Biochemist: The target is proteasome chaperone 3 from the yeast Ogataea, possibly just one domain of it, and the binder is an 86-residue miniprotein.

Target sequence: MFSTSYREKTVQLDGHEVKCSVLDFADKQIISLSRDGELDVTYDLQTRPLAVEGSGTQVPTVLIGGNLKTQVLAGQIGQSISKNTILNTSGKFFAKSEPADEDHELLVELVALVKTVLQSQPA

Starting binder: QEEEEEESRLVAALIALLRNIIREAAKEFKKNGNYNAIRAARRFVRFISDDVDSEKILRLFQRIRRELFGDEDDVDEFFYRVLEHQ

Co-folded model of the target and the binder:
Amino acid sequence: MFSTSYREKTVQLDGHEVKCSVLDFADKQIISLSRDGELDVTYDLQTRPLAVEGSGTQVPTVLIGGNLKTQVLAGQIGQSISKNTILNTSGKFFAKSEPADEDHELLVELVALVKTVLQSQPA
Amino acid sequence: QEEEEEESRLVAALIALLRNIIREAAKEFKKNGNYNAIRAARRFVRFISDDVDSEKILRLFQRIRRELFGDEDDVDEFFYRVLEHQ
Repeated sequence: MFSTSYREKTVQLDGHEVKCSVLDFADKQIISLSRDGELDVTYDLQTRPLAVEGSGTQVPTVLIGGNLKTQVLAGQIGQSISKNTILNTSGKFFAKSEPADEDHELLVELVALVKTVLQSQPA
Repeated sequence: QEEEEEESRLVAALIALLRNIIREAAKEFKKNGNYNAIRAARRFVRFISDDVDSEKILRLFQRIRRELFGDEDDVDEFFYRVLEHQ
């Protein structure tokens, strides 16, 4: 039996089902941020020692898949974690490899969703 | 009742995550022999091993292997290498 909690939230973004779930263990967590149920990118997000305030974004370690845009997403999510995290997500959130104007709004919305779930209480 | 529902959701989420991680890692290993795929899967196993006992992890791997790669023999080395340090 896990001595942990599970939290999730599902929203619709641009006609796609986006689901964020958090498997929260005592000193670690697993965040899944899927698009239409797809999870094919994995990052290792480690917290820095407490004395590293203001050092900016810790560089996520790609475990599986990954591209430049999901690296940016993982880096911004990494600013919101308080314990070591595995992030599983979808490379299809960002269809083009080149920068696109809509990417900023999507990043903001995805990070906000993750923060909401991280701050929610287990039911 | 709520604890049973919470445990069921935790297991389902873990299985889904493990399945996706293993599927993508095995695909990379089959495609180009990329040892980093094995390392990534091992990192995940170690990540959860303090909270999920080794017998459950083995059962999850056996379930995932059967469901995703049932008759395929070319993934046996991948699964062996991921699990050998359990």

What is the site like?

Structural biologist: It is mostly β-strand, with hydrophobic target residues such as L23, I30, L63, I64 and I86, bordered by loops carrying F25, D27, K28 and L39. The binder meets it with helix 1, helix 2 and a loop after helix 2. All the structures and outcomes here come from a prediction model, so real binding may differ.

Biochemist: The starting binder is our working design, then. What happens with D50S and D51E?

Structural biologist: Predicted binding is essentially unchanged, so neither is kept. Both loop aspartates form salt bridges with target K28. In the mutant, S50 hydrogen-bonds to that lysine, while E51 lies against it and target F25, close to the like charge of target D27. These particular salt bridges seem replaceable.

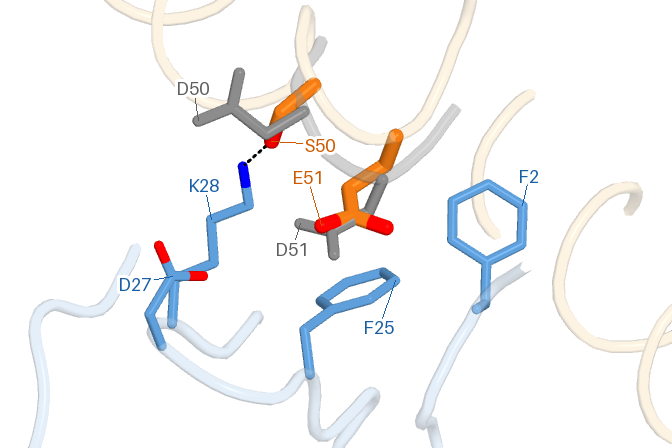
D50S and D51E near target F25, D27 and K28, with old side chains in gray, new ones in orange and target residues in blue. Each close-up shows one of several predicted models, with close polar atoms joined by dashes; the text follows the consensus of the predictions, so the two can differ.

Biochemist: And E2F, at the start of helix 1?

Structural biologist: It ranks about the same and is left behind. Neither side chain makes a lasting contact with the target, so the aromatic ring has nothing to bury itself against.

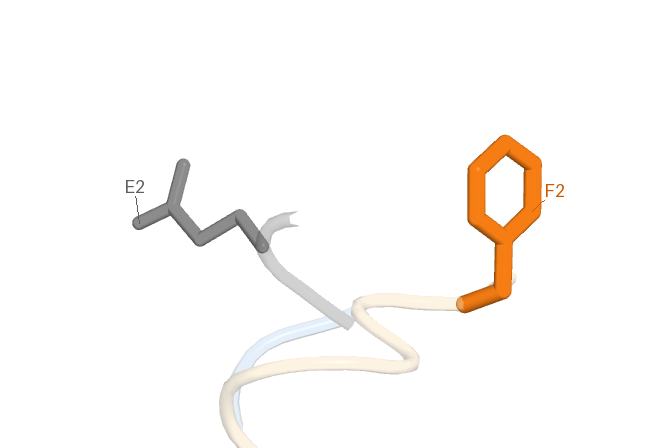
E2F, with the old binder overlaid on the new pose and no target residue near enough to draw.

Biochemist: What about F44V in helix 2?

Structural biologist: That is predicted to boost binding greatly, and it becomes the working design. F44 rests against target I30 and I86, whereas the valine only grazes target L63. Lost contact doesn't explain a gain by itself. My inference is that the ring is too bulky here, and a smaller hydrophobic residue lets the helices settle better.

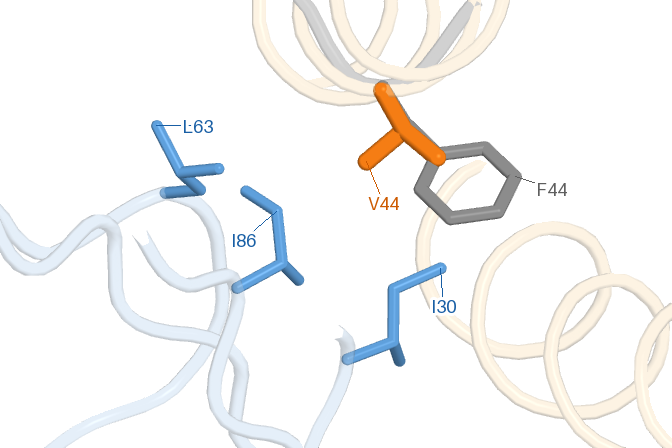
F44V with target I30, L63 and I86.

Biochemist: Building on that, how does L17Y with A40R fare?

Structural biologist: It ranks far lower. In helix 1, L17 contacts target I30 and N88, and the tyrosine contacts I30 and I86. In helix 2, R40 keeps alanine's contact with target L63 and adds a hydrogen bond to its backbone. Meanwhile, binder D50 loses its salt bridge to K28. Either larger side chain could be displacing the binder.

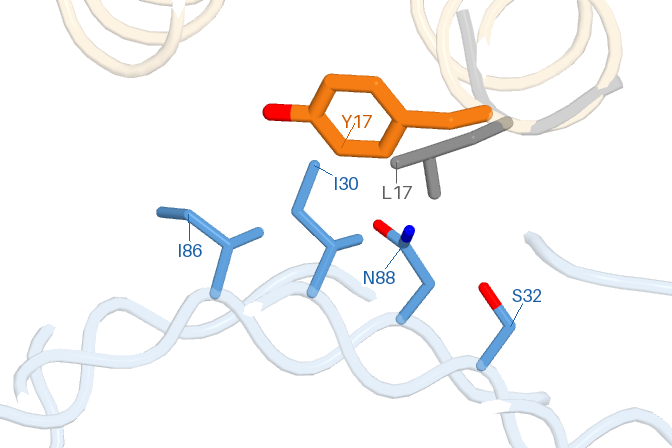
L17Y with target I30, S32, I86 and N88.

Biochemist: Suppose we take L10V and E24Q, both in helix 1.

Structural biologist: The pair is computed to be neutral and isn't adopted. Valine touches target L23 as leucine does. Glutamine keeps the glutamate's contacts with target D40 and I64 and hydrogen-bonds to the D40 backbone. Removing a negative charge beside an aspartate sounds helpful, but no net benefit appears.

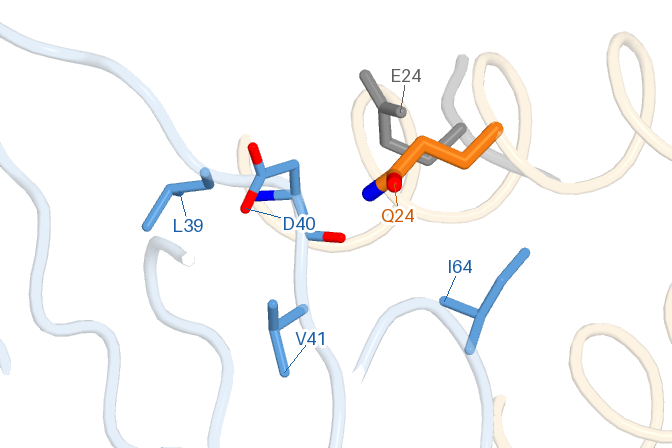
E24Q with target L39, D40, V41 and I64.

Biochemist: What does F47V do in helix 2?

Structural biologist: Predicted binding is much weaker, and the model can no longer place the binder reliably. F47 spreads across target K28, Q29, N84, T85 and I86, and its backbone hydrogen-bonds to K28. Valine is hydrophobic too, but presumably too short to cover that surface. The same substitution has opposite effects at 44 and 47.

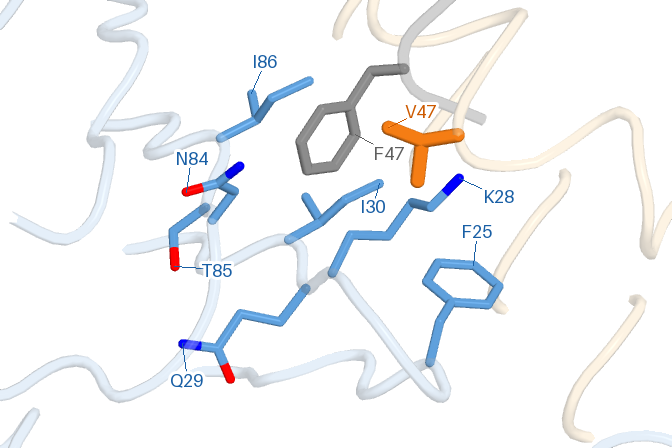
F47V with target F25, K28, Q29, I30, N84, T85 and I86.

Biochemist: And A25M together with F47N?

Structural biologist: That is computed to be highly unfavorable, again without a trustworthy pose. A25, in helix 1, only brushes target I64, and I can't say what methionine does there. Replacing the F47 ring with a small polar amide may well be enough to explain the result, given what valine does alone.

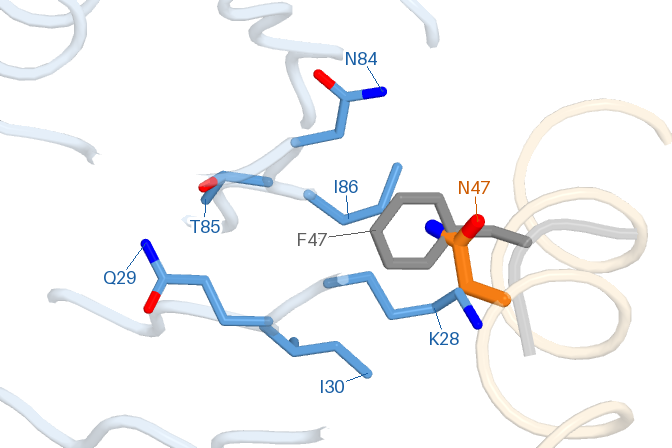
F47N with target K28, Q29, I30, N84, T85 and I86.

Biochemist: Where does L14A with D51Y land?

Structural biologist: It ranks lower. Position 14, in helix 1, skims target L23 with either side chain. Y51 lies against target F25 and K28 and hydrogen-bonds to D27, giving up the salt bridge but also a likely repulsion. Those contacts look reasonable and don't explain the drop. Trimming L14 might loosen the binder's own packing, but the mutations aren't separated.

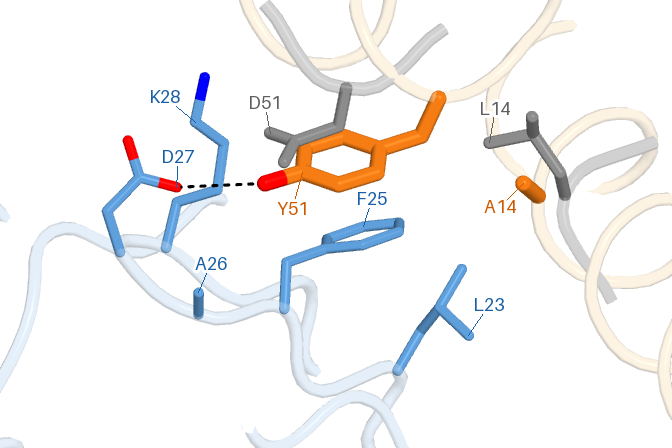
L14A and D51Y with target L23, F25, D27 and K28.

Biochemist: How about I21N and D51R?

Structural biologist: Together they are predicted to diminish binding sharply. I21, in helix 1, lightly touches target T42, while asparagine hydrogen-bonds to it and contacts I64. R51 trades the salt bridge with K28 for one with D27 and lies against target F2 and F25. Possibly a polar group beside hydrophobic I64 is costly, or arginine sits poorly near K28. New polar bonds are no guarantee of a gain.

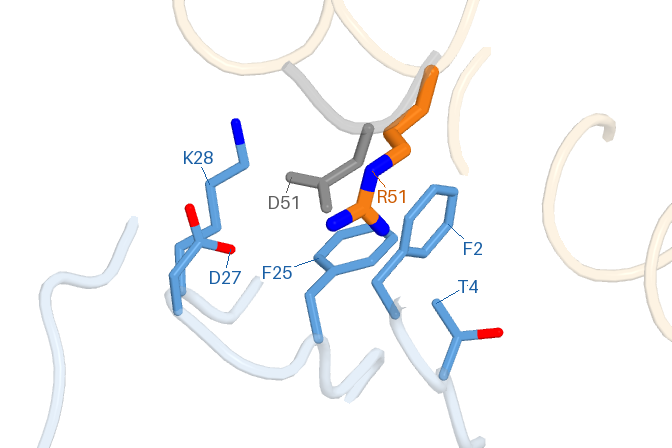
D51R with target F2, T4, F25, D27 and K28.

Biochemist: What if L17Y is paired with E24D?

Structural biologist: Predicted binding is far weaker. Y17 contacts target I30, I86 and N88, and the shorter D24 has only a faint hold on D40 and I64. The D50 salt bridge to K28 disappears, as in the other L17Y mutant. That repetition suggests tyrosine is too large here, though it is never tested alone.

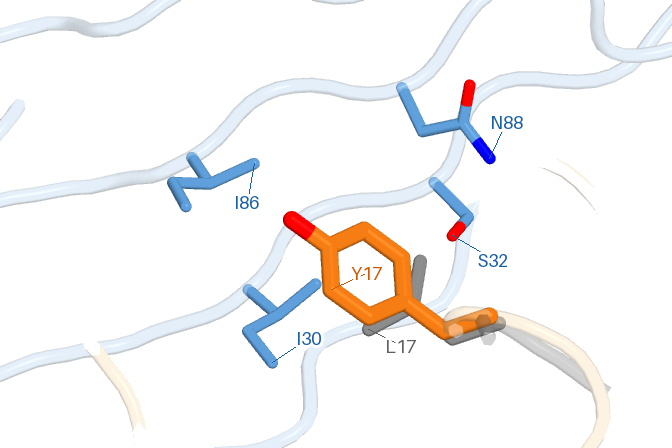
L17Y with target I30, S32, I86 and N88.

Biochemist: What about A25I by itself?

Structural biologist: It is computed to be unfavorable. Isoleucine turns alanine's glancing contact with target I64 into a full one, yet the distant bridge between D50 and K28 is lost. Perhaps the added bulk tilts the binder, so a local gain costs fit elsewhere.

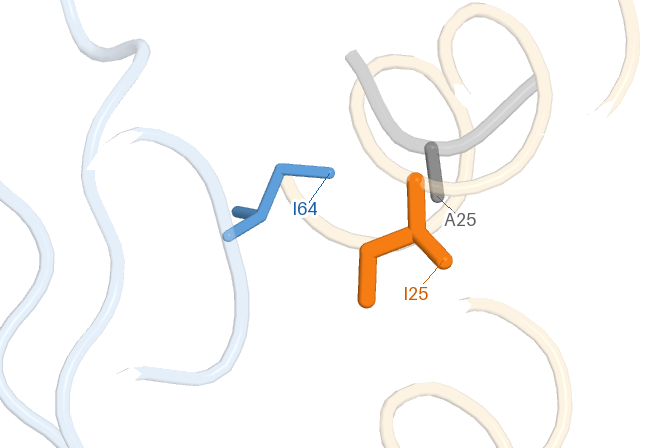
A25I beside target I64.

Biochemist: And I21M?

Structural biologist: It ranks level with the working design, which stays as it is. Methionine sits more fully against target T42, and binder A40 gains contact with I64. A flexible hydrophobic side chain seems tolerated here, without an advantage.

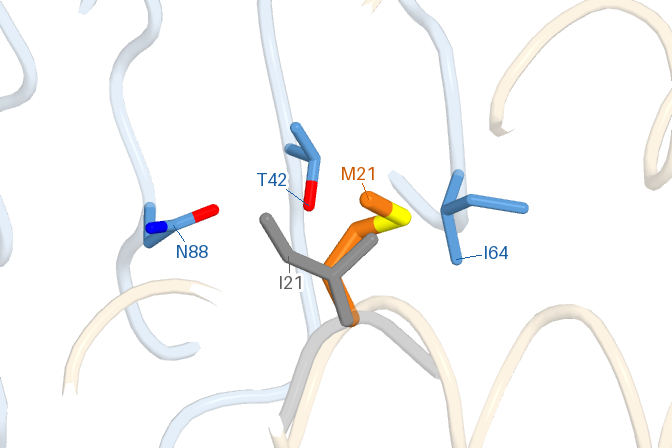
I21M with target T42, I64 and N88.

Biochemist: How does L10V do alongside D51H?

Structural biologist: Predicted binding is stronger, and both mutations join F44V in the working design. V10 keeps target L23 and adds T4. H51 lies against target F25 and K28 and hydrogen-bonds to D27, where aspartate puts like charges together. Since L10V brings no gain with E24Q, I suspect the histidine. Still, it isn't isolated, and tyrosine makes similar contacts in a mutant that ranks lower.

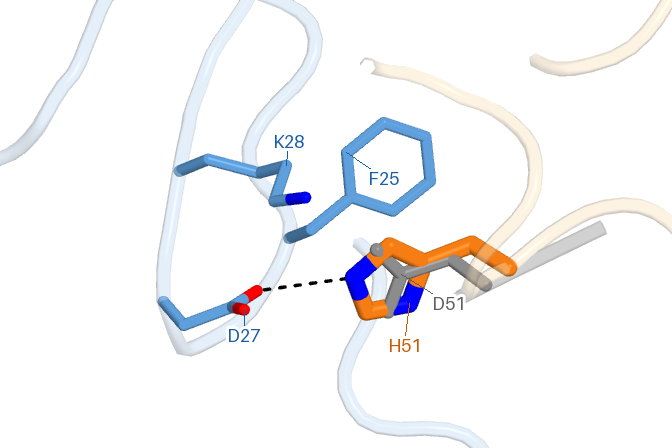
D51H with target F25, D27 and K28.

Biochemist: From there, what happens with R43G and H51L?

Structural biologist: The mutant ranks much lower, and its placement on the target becomes uncertain. R43, in helix 2, forms a salt bridge with target D44 and leans on L63. Glycine can do neither and tends to destabilize helices, while leucine at 51 cannot hydrogen-bond to D27. Either loss could matter.

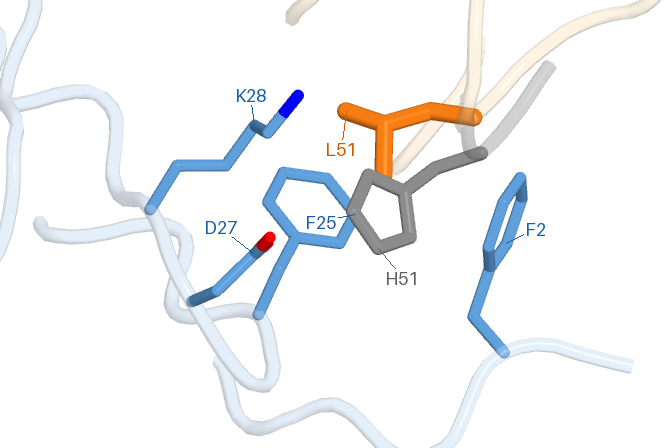
H51L with target F2, F25, D27 and K28.

Biochemist: What do N20R and I21T do to helix 1?

Structural biologist: They are predicted to diminish binding substantially. N20 hydrogen-bonds to target T42, N88 and the backbone of D40. Arginine keeps the bonds to T42 and N88 but loses D40, and threonine retains I64 but loses T42. Binder A13, L17 and R23 also lose contacts, with target L23, N88 and L39 respectively. The long arginine or the smaller, more polar threonine may be unseating the helix.

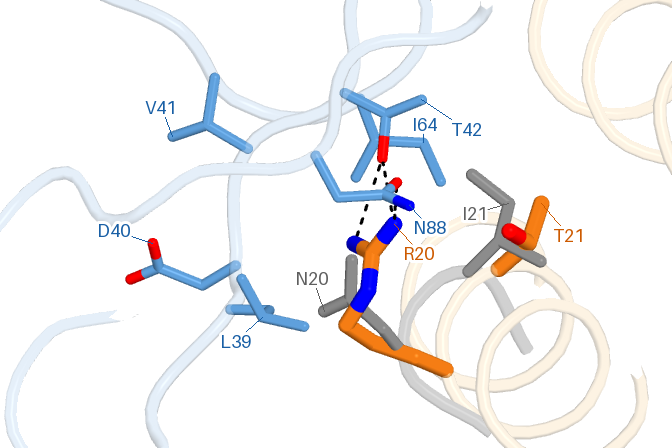
N20R and I21T with target L39, D40, V41, T42, I64 and N88.

Biochemist: And A40V with H51A?

Structural biologist: That combination is computed to be strongly unfavorable. V40 touches target L63 and I64 just as alanine does, but binder R43 loses contact with L63. A51 keeps F25 while letting go of K28 and D27. Crowding at 40, lost contacts at 51, or both could be responsible.

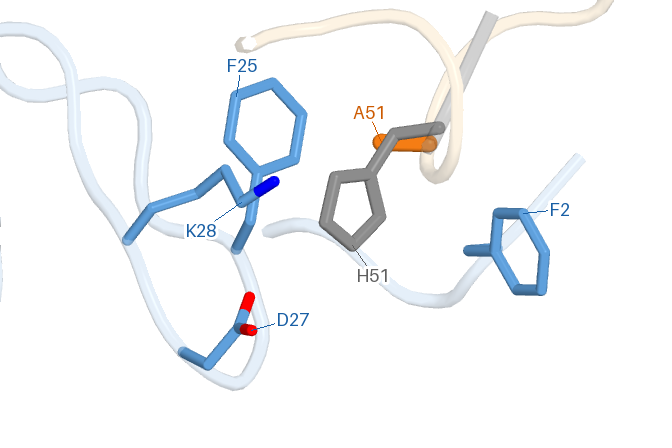
H51A with target F2, F25, D27 and K28.

Biochemist: What about E6L and R9K, early in helix 1?

Structural biologist: They are predicted to boost binding, and both are carried forward. Binder E6 gives up a hydrogen bond to the backbone of target Y6, and leucine only brushes that strand. K9 keeps arginine's contact with Y6 and adds a salt bridge to target E8. That bridge is a plausible source of the gain, though leucine's good helix propensity could contribute.

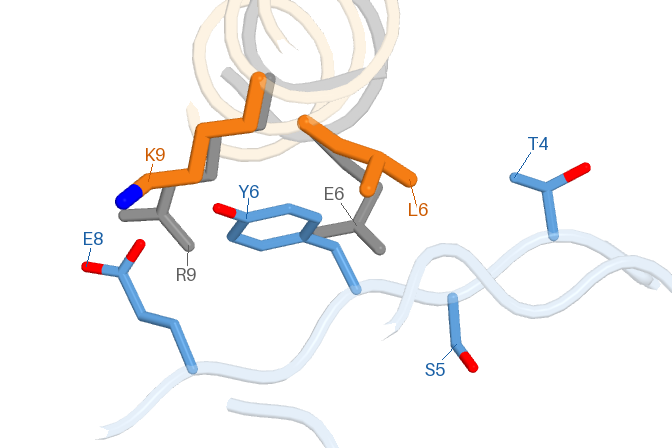
E6L and R9K with target T4, S5, Y6 and E8.

Biochemist: How does L17I with I21M compare?

Structural biologist: Predicted binding is weaker. L17 reaches target I30, I86 and N88, but isoleucine keeps only I30. M21 preserves the contact with I64, while binder N20 loses its hydrogen bonds to target T42 and the V41 backbone, and A13 leaves L23. Because I21M alone is neutral in an earlier design, isoleucine's branching close to the backbone at 17 is the likelier cause.

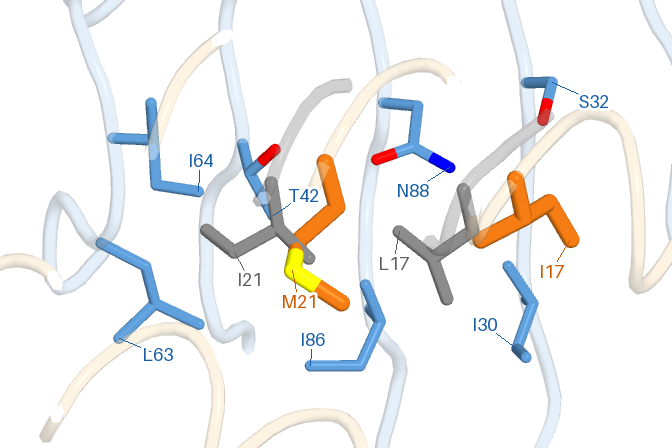
L17I and I21M with target I30, T42, I64, I86 and N88.

Biochemist: Which design comes out best overall?

Structural biologist: The one carrying E6L, R9K, L10V, F44V and D51H. It ranks far higher than the start, and its interface is predicted with confidence.

Final binder: QEEEELESKVVAALIALLRNIIREAAKEFKKNGNYNAIRAARRVVRFISDHVDSEKILRLFQRIRRELFGDEDDVDEFFYRVLEHQ

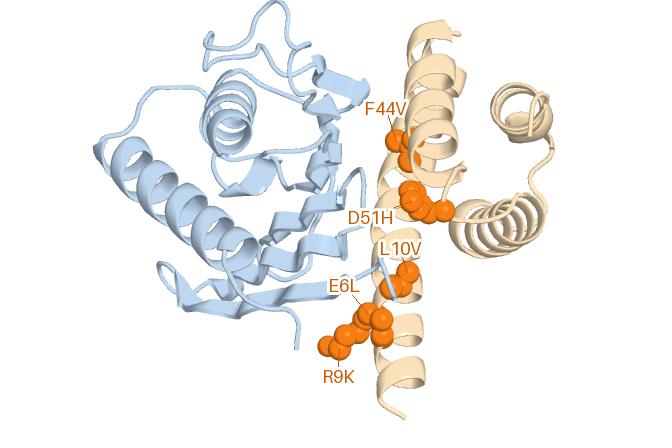
The final complex, with the target in pale blue, the binder in pale orange and side chains that differ from the start as orange spheres.

Biochemist: So what does this target want from a binder?

Structural biologist: The predictions favor hydrophobic side chains of the right size over the strands. The clearest cases are phenylalanine at binder 47, spanning target K28 to I30 and N84 to I86, and the smaller valine at 44, beside I86. Leucine appears to suit 17, over I30 and I86, while isoleucine or methionine serves at 21 and alanine at 25, near I64.

Around that center, with less certainty because the mutations come in pairs, they favor K9 by target E8, N20 bonding to T42 and N88, a small A40 by L63, R43 opposite D44, and H51 among F25, D27 and K28.

Avoid shrinking 47 or adding bulk at 25 and 44. Be wary of tyrosine or isoleucine at 17, polar residues at 21, larger ones at 20 and 40, and stripping the polar side chains from 43 and 51. An added contact often brings no predicted gain, especially when others are lost elsewhere.